The target is BH3-interacting domain death agonist, from Artiodactyla.

Target sequence: VSNGASPQDERTTSLLVFSFLQSCPHSRCRRELEMLGHKLPVRAAHDDELQTDGNWCSHFRVEGATETDSETQEEVVRDIARQLAQIGDRMECSICPGLVAGLAAQFGNTSLSEEDRRRCLAAALQQLTQLYPADVDREKTLLLLTLLVAKKVADHSPAVLQDVFHTTVTFINQNLLAYVRNLVQNEMD

Starting minibinder sequence: SLSPAERAILQSKAYAALSIMEHSGLYDEEAEELLDRMFEAAENGDAEEFEEALEELLELYRRKRQ

A model of the two together, with the target as the first chain:
Amino acid sequence: VSNGASPQDERTTSLLVFSFLQSCPHSRCRRELEMLGHKLPVRAAHDDELQTDGNWCSHFRVEGATETDSETQEEVVRDIARQLAQIGDRMECSICPGLVAGLAAQFGNTSLSEEDRRRCLAAALQQLTQLYPADVDREKTLLLLTLLVAKKVADHSPAVLQDVFHTTVTFINQNLLAYVRNLVQNEMD
Amino acid sequence: SLSPAERAILQSKAYAALSIMEHSGLYDEEAEELLDRMFEAAENGDAEEFEEALEELLELYRRKRQ
Repeated sequence: VSNGASPQDERTTSLLVFSFLQSCPHSRCRRELEMLGHKLPVRAAHDDELQTDGNWCSHFRVEGATETDSETQEEVVRDIARQLAQIGDRMECSICPGLVAGLAAQFGNTSLSEEDRRRCLAAALQQLTQLYPADVDREKTLLLLTLLVAKKVADHSPAVLQDVFHTTVTFINQNLLAYVRNLVQNEMD
Repeated sequence: SLSPAERAILQSKAYAALSIMEHSGLYDEEAEELLDRMFEAAENGDAEEFEEALEELLELYRRKRQ
């Protein structure tokens, strides 16, 4: 079975990660996020659209205009990212500064390929998940940890934001693709 | 022995294990000794020693959490 992400999956996960980083308070990566946003295959969130009524997720949408469905899905993804960012603030103390500095150094190391950096991230995340009891929300915990670690590494070393972003998107699509699809689908229903 | 990438992977695991022990309140002298072995093994590229120390640390963690 292919674990390959479709172009739509790539866009969805990219928007999720970007919107998460954009929604985090106290970002040290404002310039880097702006540059990254211009490179995304999706429309960057508008401040007014981020401040929408929140009821858009409760609208049932029947099949219709494809552009309208795409914009609705993007708004749902942005809303999910904002919610995850709020939860992530409560988990920040679970990640020691040494791990953040270590991963940031690895992302700055040009001798490591992206695959090697992803393996480092994966190894750290797999170990960290043992901190949390194996309850019903294992995928949610892994997604939150992945996003939170990405945020902390980028805040530590803003110059590596683009590399962290791409590695994070790839990791999510390789390990959490079905979960992200379900999360978006459930919010659209 | 191990490539720089493989050593970096071990180092990442060691820092995550440190986070677990610190957050859980289980970072005592025994945990510190095991983590020191893991960091040294990662630096030296000694995967066998690293995994041995990691297994001992996880056993300590499980025992103390029970």

All structures and binding outcomes here are computed predictions, and none has been measured.

Do the binder swaps Ile9→Glu, Ala16→Leu, Leu18→Ile and Leu58→Tyr compromise recognition of the target?

Yes, predicted recognition is severely compromised, so the starting design remains the reference, the best design so far. In it, binder Ile9 rests against target Arg119 and Cys120, Ala16 against target Ala124, Gln127 and Leu128, and Leu18 against target Cys96. These all lie in the binder's first helix, while Leu58, in the third, only grazes the target. The candidate cannot be placed reliably. Leucine may crowd position 16, but no swap is isolated.

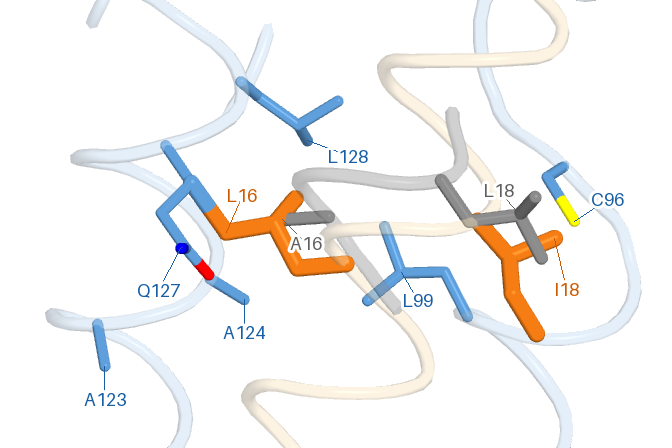
Ala16→Leu and Leu18→Ile near target Cys96, Ala124 and Leu128, with old side chains gray, new ones orange and target residues blue. In every panel, a dashed line is a polar contact in that particular model; a bond that most other predictions lack is treated as absent in the text.

How does the candidate with Glu6→Asp, Ile9→Val and Gln11→Leu fare against the reference?

It fares better in the prediction and becomes the new reference. Binder Glu6 has no stable partner, whereas the shorter Asp6 forms a salt bridge with target Arg119. Valine keeps isoleucine's contacts with target Arg119 and Cys120, binder Leu11 makes no lasting contact, and binder Ala8 stops packing against target Gln106. The charge pair plausibly explains the gain, though the swaps come together.

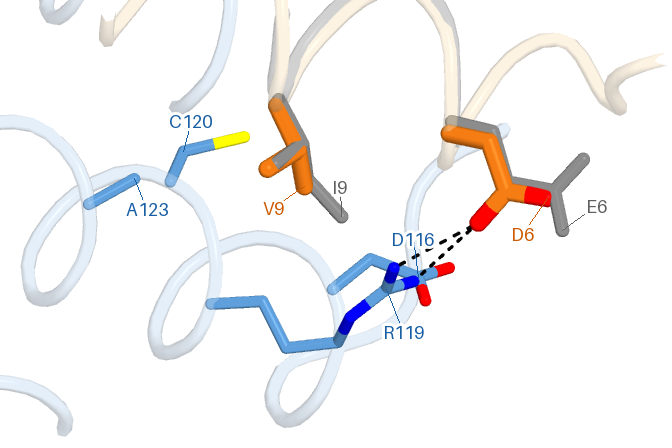
Ile9→Val and Glu6→Asp beside target Asp116, Arg119 and Cys120.

What is the binding consequence of Ser12→Gly, Ala16→Val and Leu58→Glu?

Greatly reduced predicted binding. In the reference, binder Ser12 touches target Cys120, and binder Ala16 meets the same target helix further along. No dependable binding arrangement emerges for the candidate. Flexible glycine and branched valine both favor helices less than alanine does, so the first helix may suffer, and glutamate adds a charge to the third.

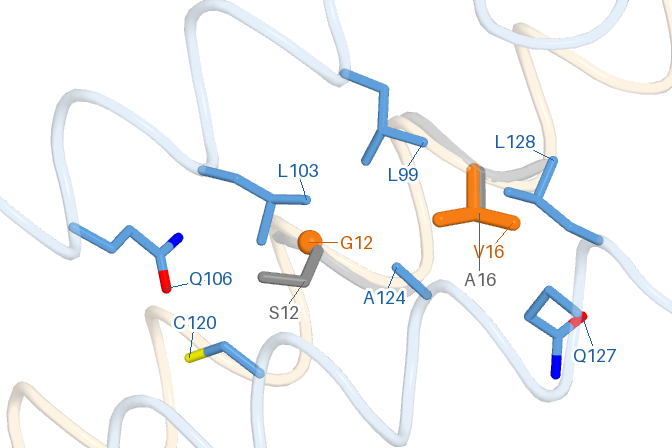
Ala16→Val and Ser12→Gly laid onto the reference pose, near target Cys120, Ala124 and Leu128.

Does the Leu58→Met candidate outperform the reference at binding?

Yes, it is predicted to outperform, and Met58 is carried forward. Both side chains only brush target Gln127 and Gln130, so the local contacts do not explain the gain. Elsewhere, binder Ala8 now meets target Leu112, binder Tyr15 meets target Gly102, and binder Ser19 gains a hydrogen bond to the backbone of target Ser94. Flexible methionine may let the helices settle differently.

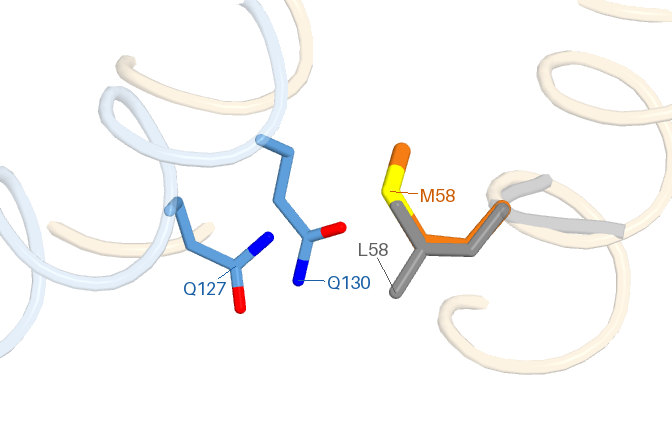
Leu58→Met beside target Gln127 and Gln130.

Is the Ala16→Val candidate worth synthesizing if my goal is tighter binding?

No, it is expected to bind far worse. The reference's Ala16 tucks its methyl group among target Leu99, Ala124 and Gln127, between two target helices. With valine, the binder finds no convincing placement. This swap stands alone, suggesting that the site has little room for even a modestly larger, branched side chain.

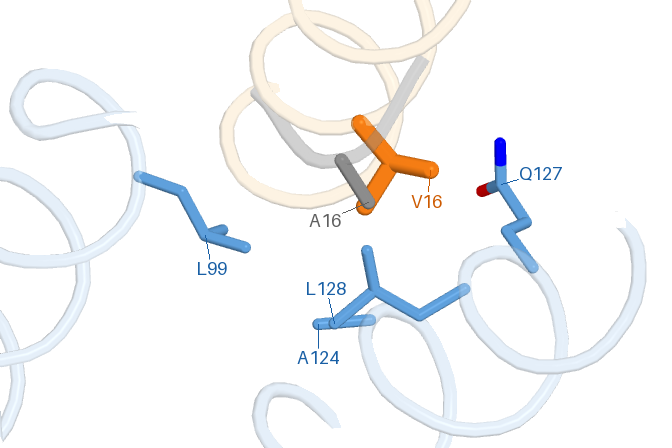
Ala16→Val among target Leu99, Ala124, Gln127 and Leu128.

Does His23→Phe compromise recognition of the target?

Yes, modelled recognition is far poorer. Binder His23, near the end of the first helix, hydrogen-bonds to the backbone of target Cys93 and lies against target Cys93, Ser94 and Leu131. Phenylalanine's ring cannot make that bond. In this candidate the binder sits differently, with the ring against target Ile87, Met91, Lys140 and Leu144, so the loss may reflect the shift of the whole binder.

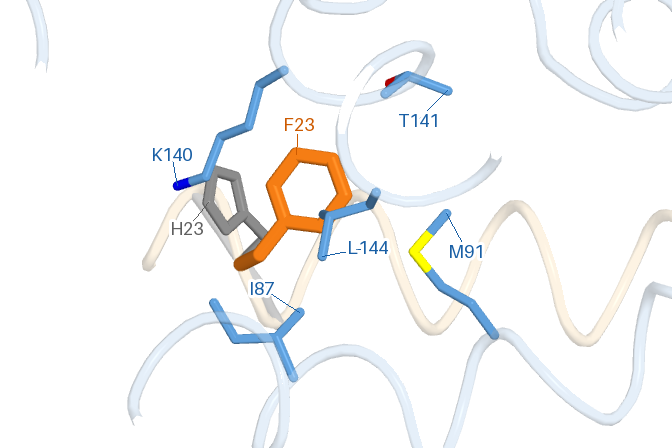
His23→Phe with the old binder laid onto the new pose, near target Ile87, Met91, Lys140 and Leu144.

Could you describe how Ala8→Leu, Ala16→Gly and Ser24→Leu fare together?

They fare far worse than the reference in the prediction. The new leucines largely repeat the old contacts, with position 8 on target Leu112 and position 24 skimming target Leu131. Glycine, however, hardly reaches the target residues that surround alanine's methyl group, and binder Ser19 loses its bond to target Ser94 amid other shifts. An unfilled space and a looser helix are plausible causes, though glycine is not tested alone.

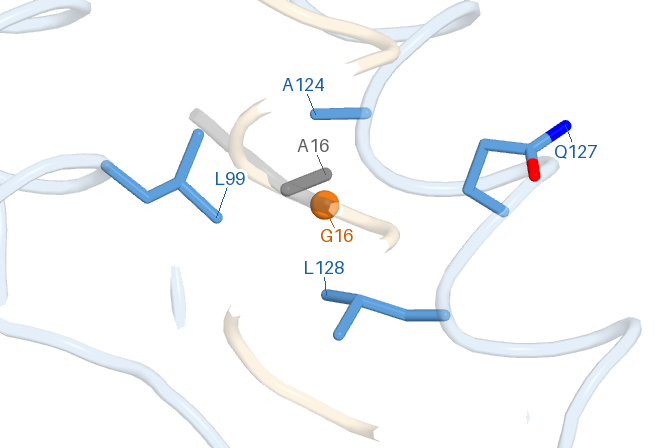
Ala16→Gly among target Leu99, Ala124, Gln127 and Leu128.

What does Ala8→Thr do to binding?

It reduces predicted binding. Binder Ala8 touches Leu112 in a target loop, whereas threonine lies against target Gln106 and Cys120. Binder Ser12 gains a hydrogen bond to target Gln106, but binder Tyr15 leaves target Gly102. The branched side chain may nudge the first helix into a poorer fit, for which the new bond does not compensate.

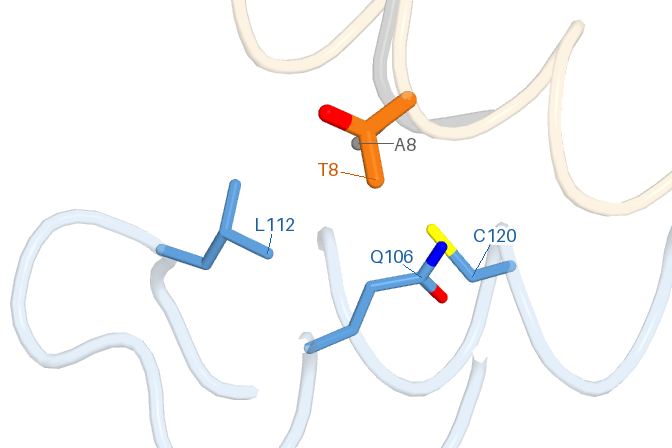
Ala8→Thr near target Gln106, Leu112 and Cys120.

Does the candidate with Ala5→Phe, Asp6→Glu and Ala16→Thr outperform the reference?

No, it is computed to underperform by a wide margin. The binder changes position: residue 5 moves from target Asp116 to target Leu99, Gly102, Leu103 and Cys120, while residue 16 moves to target Leu131 and Tyr132. The salt bridge to target Arg119 disappears. Phenylalanine may be drawn to the nonpolar patch, or threonine may not fit alanine's site.

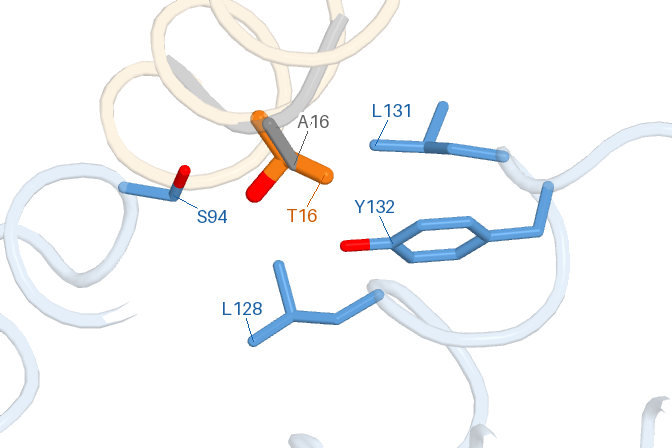
Ala16→Thr with the old binder laid onto the new pose, near target Leu128, Leu131 and Tyr132.

Is a candidate with Val9→Ile, Ser12→Ala, Lys13→Glu and His23→Ser worth making for tighter binding?

No, its predicted binding is far worse. Binder positions 9 and 12 keep their partners, but position 13 reverses charge and trades target Gln127 for Ala123. Binder Ser23 retains only target Ser94, giving up histidine's backbone bond and its packing against target Cys93 and Leu131. That thinner coverage may contribute, although it cannot be separated from the other changes.

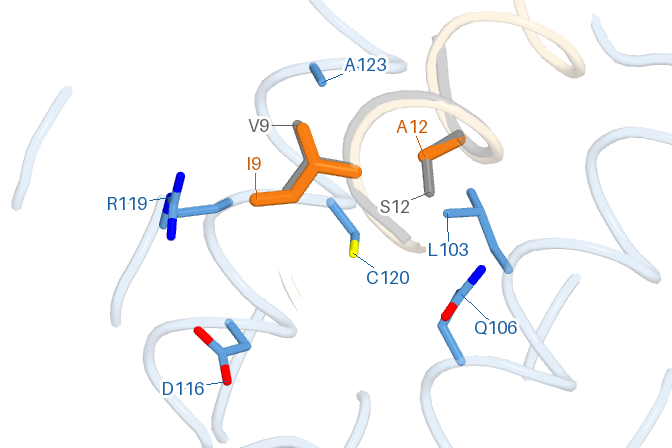
Val9→Ile and Ser12→Ala near target Gln106, Arg119 and Cys120.

Do Ala16→Phe, Ser19→Val, Ile20→Asp and His23→Asn compromise recognition?

Yes, computed recognition falls sharply, and no reliable complex emerges. In the reference, binder Ser19 hydrogen-bonds to the backbone of target Ser94 and Cys96, while binder Ile20 covers a patch including target Leu128 and Leu131. The swaps remove that hydroxyl, put a charge opposite the leucines and add a large ring at position 16. Any of these, or the loss of histidine, could be responsible.

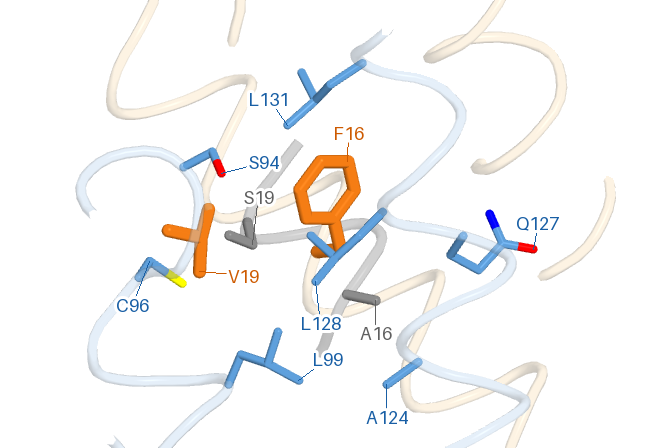
Ala16→Phe and Ser19→Val laid onto the reference pose, near target Ser94, Cys96, Leu99 and Ala124.

How do Ile20→Leu, Leu54→Asn and Tyr61→Thr fare compared with the reference?

They are predicted to fare worse. Binder Leu20 keeps target Leu128 and Leu131 but exchanges Gln127 and Gln130 for Tyr132. In the binder's third helix, Asn54 hydrogen-bonds to target Gln127 and Thr61 meets target Leu131. Meanwhile, binder Ala8, Tyr15 and His23 lose target Leu112, Gly102 and Leu131, respectively. Those losses along the first helix may outweigh the gains.

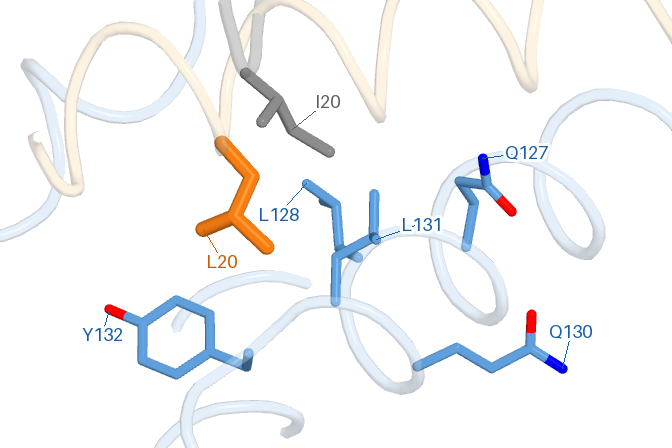
Ile20→Leu beside target Gln127, Leu128, Leu131 and Tyr132.

How would you summarise the effect of Asp6→Glu, Lys13→Arg and Ile20→Pro?

Much weaker modelled binding. Binder Glu6 only grazes target Arg119, without the salt bridge, and position 13 shifts from target Gln127 to Ala123. Of isoleucine's partners, proline keeps just target Leu131. Proline also lacks the backbone hydrogen that a helix needs for its internal bonding, so it may distort the first helix.

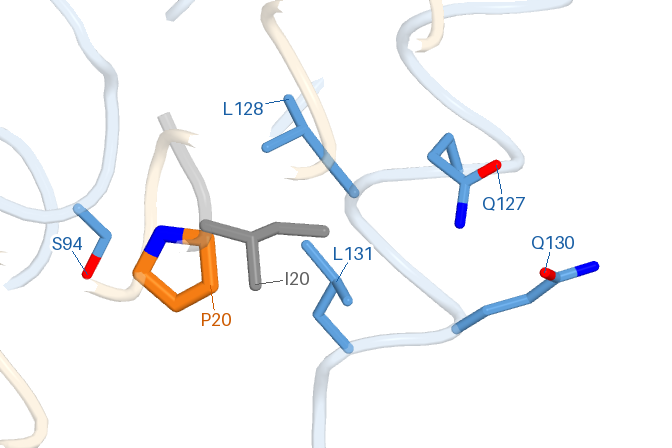
Ile20→Pro near target Gln127, Leu128, Gln130 and Leu131.

Does the Ser19→Val candidate outperform the reference?

No, it falls far short in predicted binding. Valine keeps serine's packing against target Cys96 and Leu99 and adds Leu128, but has no hydroxyl to bond with the backbone of target Ser94 and Cys96. Binder His23 also loses target Cys93. Since this is the only swap, the site appears to value a small hydrogen-bonding group above extra nonpolar surface.

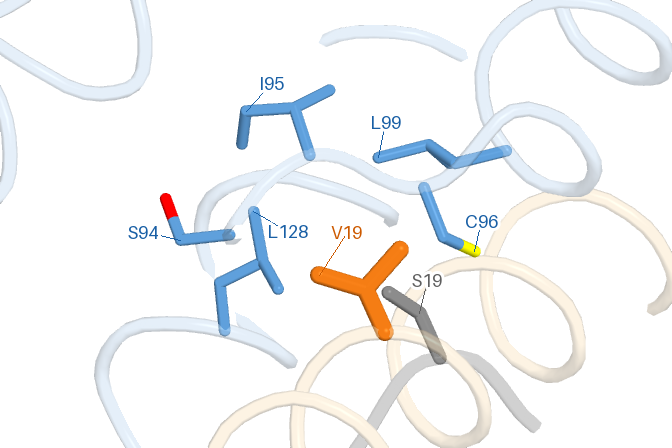
Ser19→Val beside target Ser94, Cys96, Leu99 and Leu128.

Would Asp6→Glu, Ser12→Ala and Lys13→Met make a candidate worth synthesizing?

No, it is expected to bind much more weakly. The swaps alter the binder residues that pair with target Arg119 and touch target Cys120 and Gln127. The candidate has no trustworthy placement, so contacts cannot explain the result. A lost salt bridge is possible, since the other placed designs with Glu6 lack it.

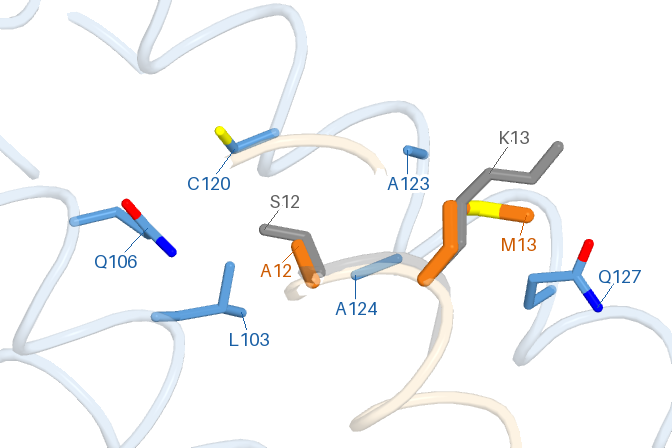
Ser12→Ala and Lys13→Met laid onto the reference pose, near target Cys120, Ala123 and Gln127.

Is recognition compromised by Leu11→Gln, Ser12→Met and Ala16→Asp?

Yes, heavily in the prediction, which leaves the binder's position uncertain. In the reference, binder Leu11 scarcely reaches target Gln106, whereas Ser12 and Ala16 face the target closely. Methionine may be too bulky beside target Cys120, and aspartate would bring a charge against nonpolar target Leu99 and Ala124, where shedding its water should be costly.

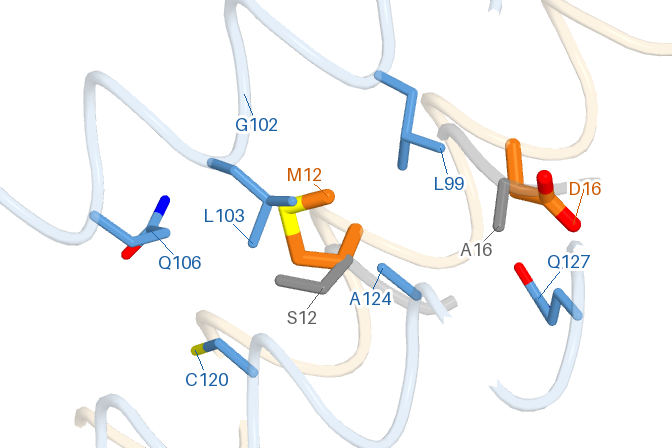
Ser12→Met and Ala16→Asp near target Leu99, Cys120 and Ala124.

How does the candidate with Lys13→Thr, Leu18→Gln, His23→Phe and Leu54→Gln fare?

It fares better in predicted binding and becomes the reference. Binder Thr13 keeps the contact with target Gln127, binder Gln54 replaces packing on that residue with a hydrogen bond, and binder Ala17 now touches it too. Position 18 has no steady partner before or after. Binder Phe23 gives up histidine's backbone bond but stays against target Cys93, Ser94 and Leu131. Because His23→Phe alone is far worse, its effect evidently depends on the accompanying swaps. The bond from Gln54 may help hold the binder in place, but no candidate isolates it.

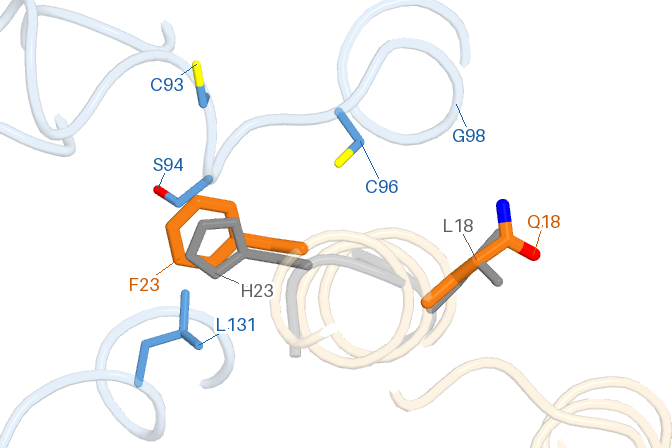
His23→Phe and Leu18→Gln near target Cys93, Ser94, Cys96 and Leu131.

What is the binding consequence of Ala16→Met?

Sharply reduced predicted binding. Binder Ala16 sits enclosed by target Leu99, Ala124, Gln127 and Leu128, and with methionine no credible complex forms. Methionine is nonpolar, unbranched and comfortable in helices, so size is the likeliest problem, in keeping with the result for valine.

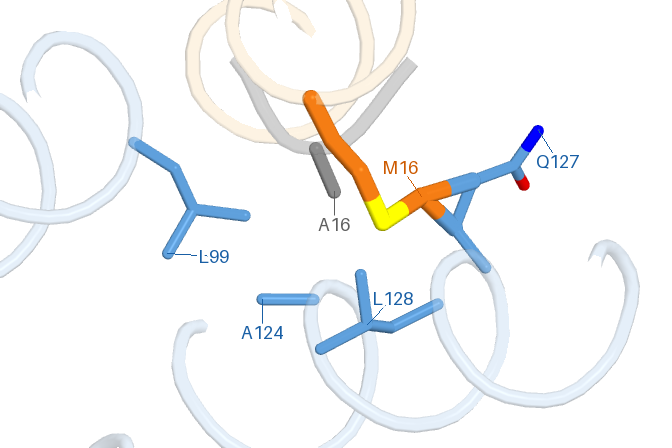
Ala16→Met among target Leu99, Ala124, Gln127 and Leu128.

Which design is best overall?

It is the one carrying Glu6→Asp, Ile9→Val, Gln11→Leu, Lys13→Thr, Leu18→Gln, His23→Phe, Leu54→Gln and Leu58→Met. Its interface is modelled with confidence, and it is predicted to bind far better than the starting design.

Final sequence: SLSPADRAVLLSTAYAAQSIMEFSGLYDEEAEELLDRMFEAAENGDAEEFEEAQEELMELYRRKRQ

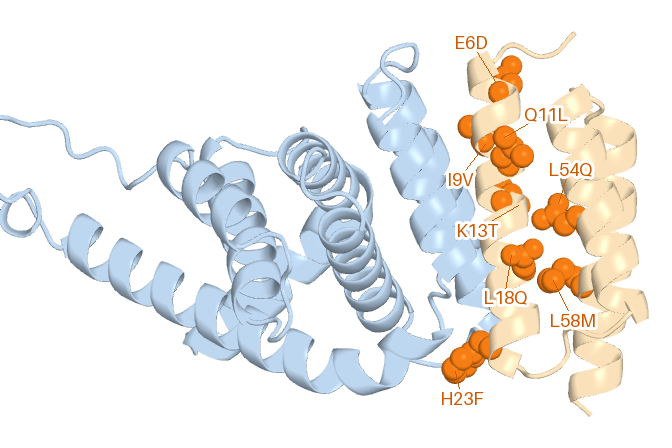
The whole final complex, with the target pale blue, the binder pale orange and side chains that differ from the start as orange spheres.

What does this target want from a binder?

The predictions favor a closely fitting first helix with small residues at its center. The clearest preferences are alanine at binder position 16, between target Leu99 and Ala124, and serine at 19, bonding to the backbone of target Ser94 and Cys96. Alanine also does better than threonine at 8. Around these, binder Val9, Tyr15 and Ile20 supply nonpolar packing, and a ring at 23 covers target Cys93, Ser94 and Leu131, with phenylalanine favored only alongside its companion swaps.

Methionine is favored over leucine at binder position 58. Binder Asp6 facing target Arg119 and binder Gln54 facing target Gln127 both appear in improved candidates, though neither is tested alone.

The predictions argue most directly against enlarging position 16 or replacing the serine at 19 with valine. Combined swaps also caution against glycine at 16, proline or aspartate at 20, replacing Ser12 and returning to glutamate at 6.